Client: The target is a xylose isomerase-like TIM barrel domain-containing protein from Eubacteriales.

Target sequence: MEVTMNQIGVMLESFHTDILSAIALAAKCRADGVQFYGGTGISDCDNLSTGEKLNIRKQLQKSGLTVSAVCADLGGHGFANESDNPQRIQKTKRIMQWTKELDCSIITTHLGVIPNEKNKTWHTLSDACKRLNELGEACEISVALETGSETVPDLKQFLTDINCPHIAVNYDPANLVMVTGDDPCMGVLQLHNKIVHVHVKDGIMLKKTDPAFIYNYFAEGGIEDFRLSDYFLETPLGKGSVDIPKWIKTLKSISYKGFYTIERETHLEDCFLEISSCVSLVRSLLK

Starting minibinder: SLFGPNRQPLYDFAKNPEIFNEKVKEQLLEKLRKRFKRWLKRRGIDYDKITKEDILEFLRAQADRQFNLDIDKFPPDFIEMVLEFFLNR

Consultant: All structures and binding changes here are computed predictions for each variant, not measurements.

Client: What does D12N do to the binder?

Consultant: Predicted binding is greatly reduced. Asp12, in the binder's first helix, hydrogen-bonds to and rests against target His16. Asparagine keeps the size but loses the charge, so the charge may matter. The mutant cannot be placed reliably, leaving its contacts unknown.

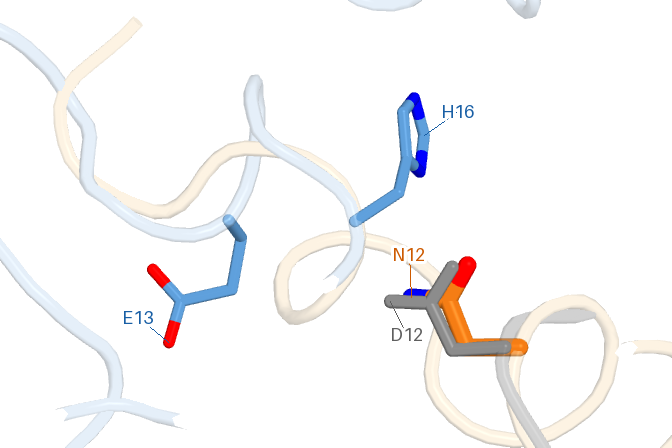
D12N overlaid on the earlier pose near target Glu13 and His16, with the old side chain gray, the new orange and target residues blue. Here and below, any dashes link polar atoms that lie close in one sampled model; the description keeps to bonds found in a majority of the models.

Client: And K31E with F67T?

Consultant: This mutant comes out behind in the prediction. In helix 2, position 31 only grazed target Thr40, whereas helix 3's Phe67 lay against target His267, which threonine hardly reaches. Salt bridges from binder Asp64 and Arg65 also disappear. Either substitution could contribute.

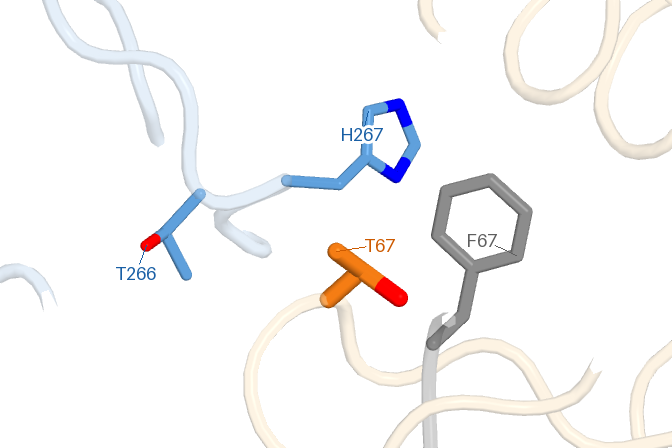
F67T beside target Thr266 and His267.

Client: What if F67T comes with S1D instead?

Consultant: That is predicted to be very damaging. The binder's first residue keeps backbone hydrogen bonds to target His110, Glu146 and Glu263, but now brings a negative side chain into an acidic pocket. Repulsion is plausible, though the Phe67 packing and the same salt bridges are lost too.

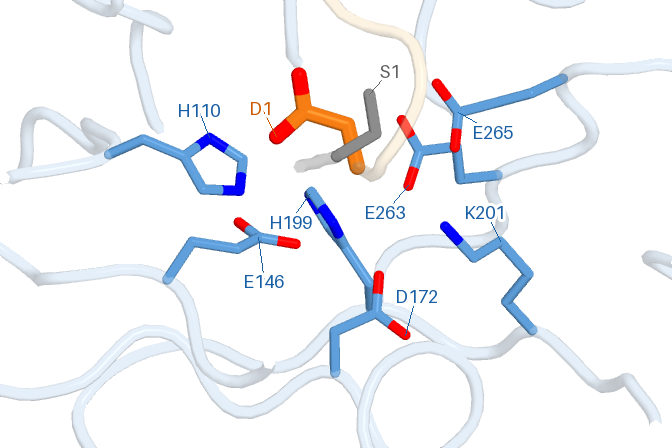
S1D among target residues including His110, Glu146, Glu263 and Glu265.

Client: How about I19L and K31F?

Consultant: Predicted binding is essentially unchanged, so the starting design remains the running best. In the loop after helix 1, leucine meets target Thr17 as isoleucine did, while binder Phe31 finds no lasting partner.

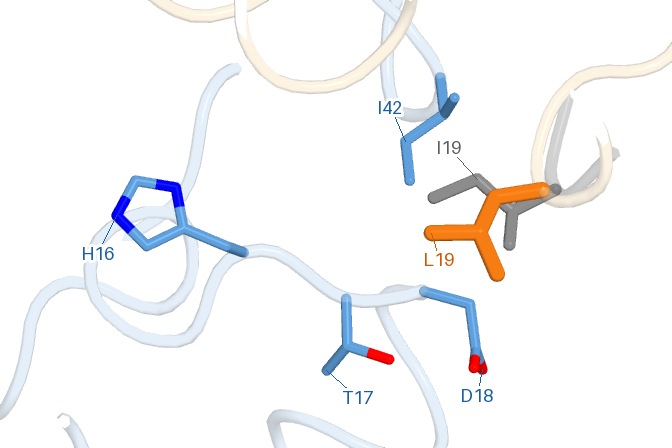
I19L near target His16, Thr17, Asp18 and Ile42.

Client: What about N16R with N68E?

Consultant: The predicted effect is positive, and both loop substitutions carry forward. Where asparagine only brushed target His16, Arg16 hydrogen-bonds to that residue's backbone and to neighboring Thr17. Binder Glu68 turns a hydrogen bond with target Arg227 into a salt bridge and adds bonds to target Leu228 and Ser229. Longer reach, complementary charge or both may help.

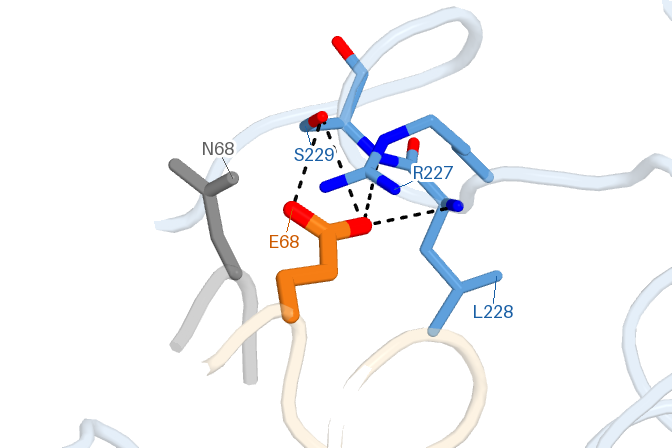
N68E with target Arg227, Leu228 and Ser229.

Client: On that background, what does R42A do?

Consultant: It is predicted to be tolerated, but isn't kept. Arg42, in binder helix 2, only skims target Glu224 here, so alanine presumably has little to lose.

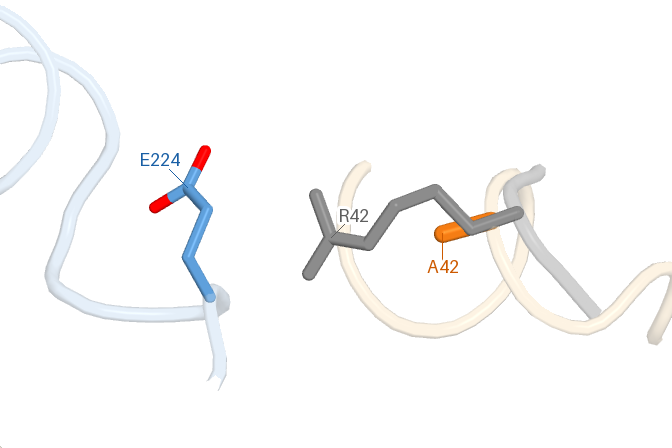
R42A near target Glu224.

Client: And R38K, in the same helix?

Consultant: The prediction comes out level, and arginine stays. Lysine gives up both a salt bridge to target Glu220 and a hydrogen bond to its backbone. The contacts don't explain why this costs so little.

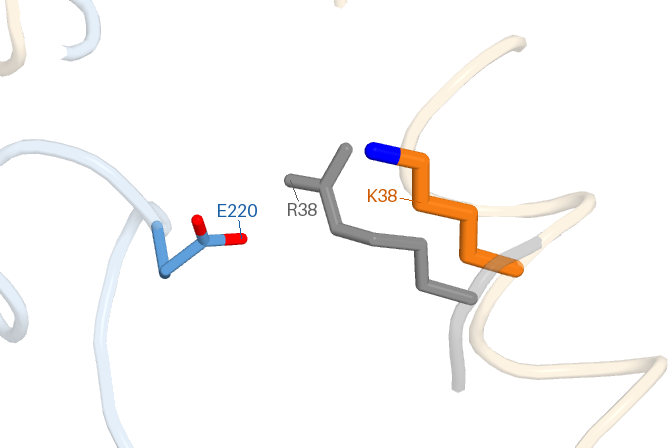
R38K near target Glu220.

Client: What happens with V24S?

Consultant: Predicted binding is improved, making this the running best. Valine, in helix 2, sat against target Gly41 and Asn47; serine hydrogen-bonds to the Gly41 backbone and to Asn47. Binder Asn21 and Gln27 gain hydrogen bonds nearby. A small hydroxyl side chain seems to suit this polar patch better than a hydrocarbon.

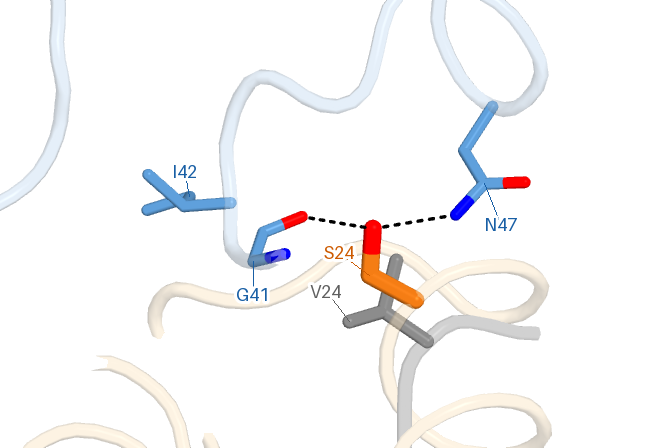
V24S with target Gly41, Ile42 and Asn47.

Client: How does K23N with L69E fare?

Consultant: The predicted effect is neutral, and neither is retained. Binder position 23 leans on target Asn47 with either side chain, and loop position 69 stays at the fringe of target His267.

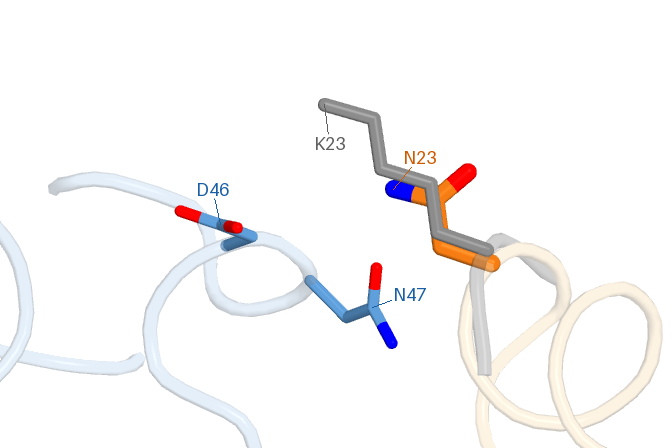
K23N beside target Asp46 and Asn47.

Client: What about I19T?

Consultant: Here the predicted effect is negative. Binder Ile19 nestles against target Thr17, Asp18 and Ile42, while threonine makes only glancing contact with the latter two. Binder Arg16 also loses its bond to target Thr17. Since leucine was tolerated earlier, this spot appears to favor a larger nonpolar side chain.

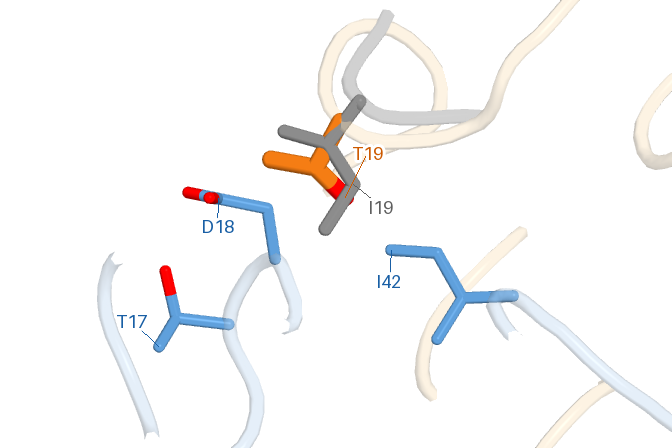
I19T with target Thr17, Asp18 and Ile42.

Client: And two tyrosines, S1Y and D12Y?

Consultant: The mutant comes out far behind in the prediction. Binder Tyr1 makes extensive contact in the acidic pocket, including a hydrogen bond to target Asp73. Binder Tyr12 bonds to the target backbone at Thr17 and Asp18, but lacks aspartate's bond to His16. Crowding at position 1 or the lost charge at 12 could be responsible; added contacts alone guarantee nothing.

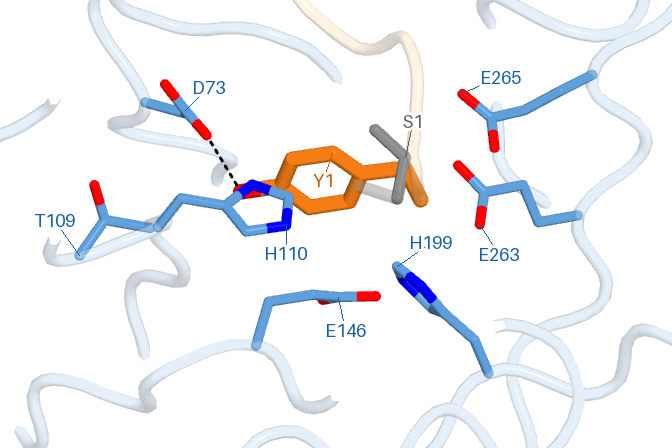
S1Y among target residues including Asp73, His110, Glu146 and His199.

Client: What do G4D and E68Y do together?

Consultant: They come out ahead in the prediction and join the running best. In the binder's opening loop, Asp4 lies against target Phe218, replacing glycine's backbone bond to target Glu265. Binder Tyr68 gives up the salt bridge to target Arg227, but rests on Ser229 and still bonds to its backbone. Meanwhile binder Leu2 gains target Met178, and binder Phe3 gains target Gly148 and takes over Val179. That repacking may help, though neither substitution can be credited alone.

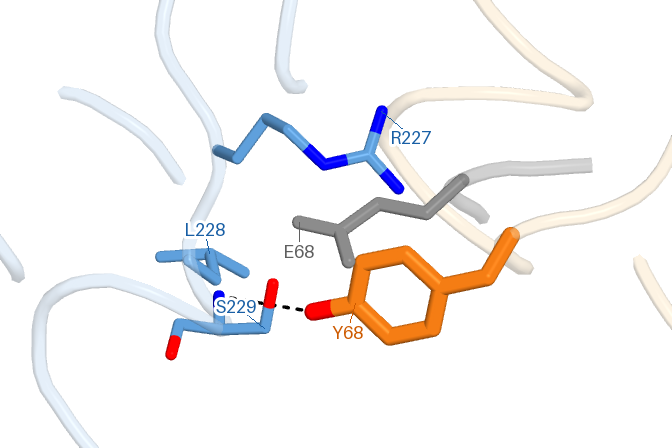
E68Y with target Arg227, Leu228 and Ser229.

Client: How about Q8L with D12P?

Consultant: Predicted binding is sharply reduced, and no dependable bound arrangement emerges. Binder Gln8 had only faint contacts in the running best, whereas Asp12 bonded to target His16. Proline removes that carboxylate and may distort helix 1, although leucine's share is unknown.

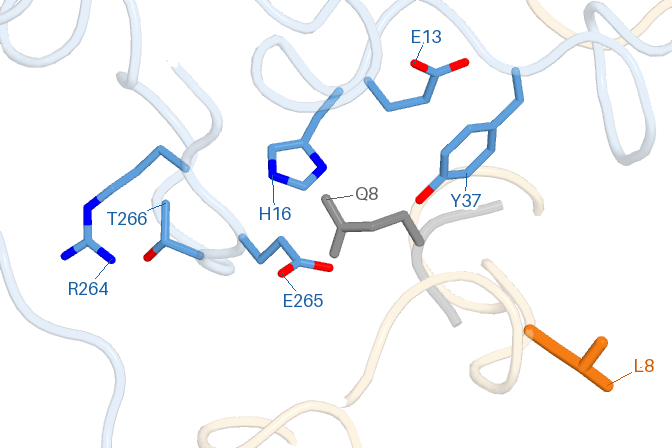
Q8L overlaid on the earlier pose near target residues including Glu13, His16 and Tyr37.

Client: What does Q27S do?

Consultant: It is predicted to be tolerated, without displacing the running best. Glutamine, in helix 2, hydrogen-bonds to target Asp44, Asn47 and the Gly41 backbone, and the shorter serine loses these bonds. New contacts from binder Gln8 and Pro9 may compensate.

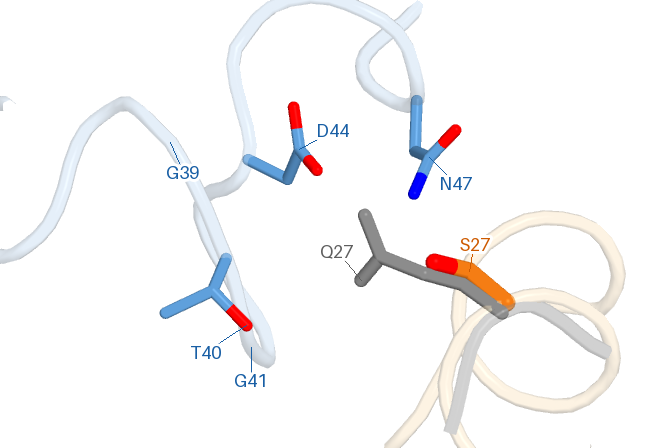
Q27S near target residues including Gly41, Asp44 and Asn47.

Client: And Q8M by itself?

Consultant: Predicted binding is about unchanged, so glutamine stays. Methionine settles against target Glu265 in place of several marginal contacts, suggesting that binder position 8 need not be polar.

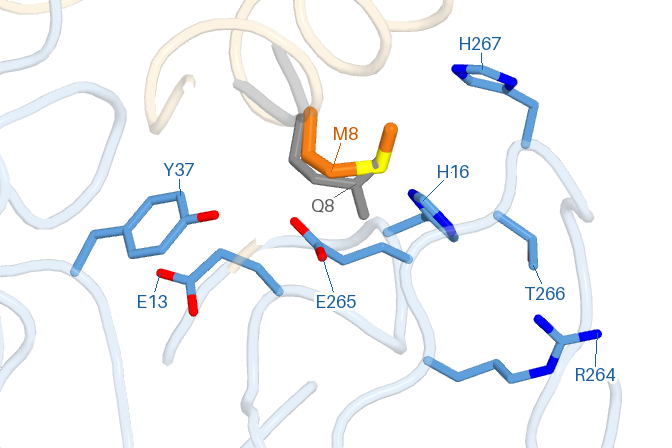
Q8M near target residues including Glu13, Tyr37 and Glu265.

Client: What about I19V with R35M?

Consultant: The predicted effect is strongly negative. Valine still meets target Ile42 but loses Thr17 and Asp18. In helix 2, methionine cannot make arginine's hydrogen bond to the target's Gly221 backbone, and binder Arg38 loses its salt bridge to target Glu220. Losses at both sites may add up.

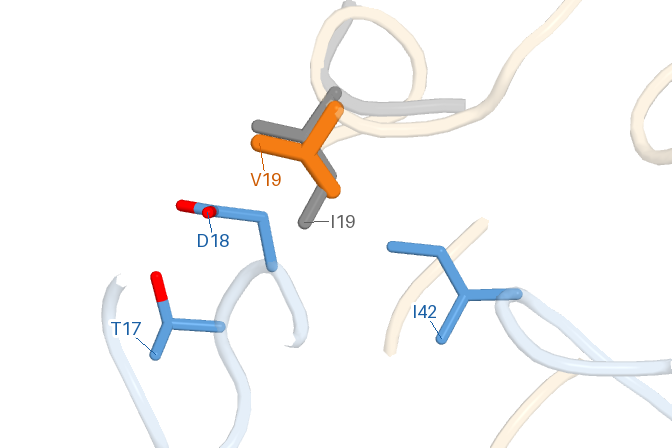
I19V with target Thr17, Asp18 and Ile42.

Client: And D4R with R7L?

Consultant: This pair is predicted to be highly damaging. Binder position 4 still contacts target Phe218, and Leu7 in helix 1 now joins it, but binder Phe3, Pro5 and Asn6 lose contacts with target Ile214, Leu74 and Thr40, respectively. The altered charges and shapes may shift the opening loop, though the contacts leave the cause uncertain.

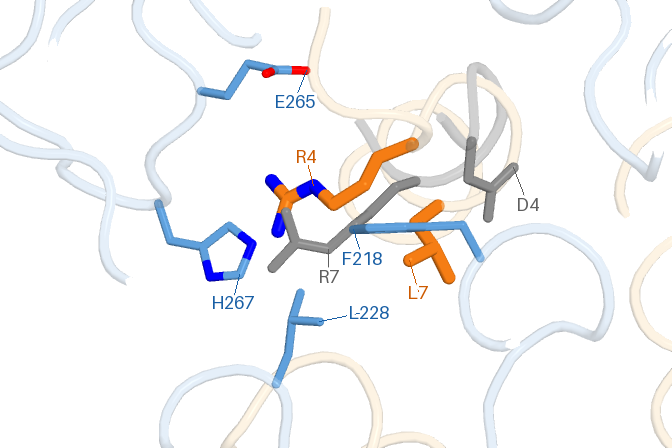
D4R and R7L near target Phe218, Leu228, Glu265 and His267.

Client: Which design is best overall?

Consultant: The one carrying G4D, N16R, V24S and N68Y, the last reached by way of glutamate. Its predicted binding is greatly improved over the start, and its interface is modelled with confidence.

Final sequence: SLFDPNRQPLYDFAKRPEIFNEKSKEQLLEKLRKRFKRWLKRRGIDYDKITKEDILEFLRAQADRQFYLDIDKFPPDFIEMVLEFFLNR

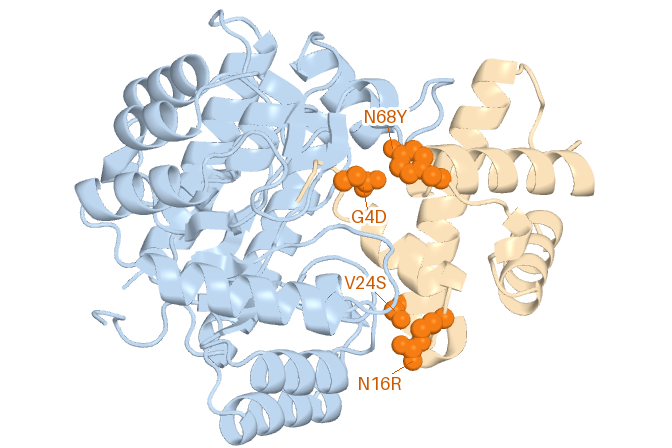
The final complex, with the target pale blue, the binder pale orange and side chains that differ from the start as orange spheres.

Client: So what does this target want from a binder?

Consultant: The predictions favor a small, neutral first residue, like Ser1, whose backbone bonds into the target's pocket at His110, Glu146 and Glu263. Next to it, binder Leu2 and Phe3 cover a hydrophobic patch including target Met178, Val179 and Phe218, though neither was varied.

Single substitutions give the clearest guidance: aspartate at binder position 12 for target His16, a sizeable aliphatic residue at 19 for target Thr17 and Ile42, and serine at 24 for target Gly41 and Asn47. Paired substitutions more tentatively support binder Asp4 and Tyr68, an aromatic ring at 67 against target His267, and arginines at 16 and 35 reaching the target backbone. Binder positions 8, 23, 27, 38, 42 and 69 each tolerate at least one replacement.

The predictions argue against replacing Asp12 or shrinking Ile19 in the binder and, less directly, against acidic or bulky side chains at position 1. They also disfavor combining D4R with R7L.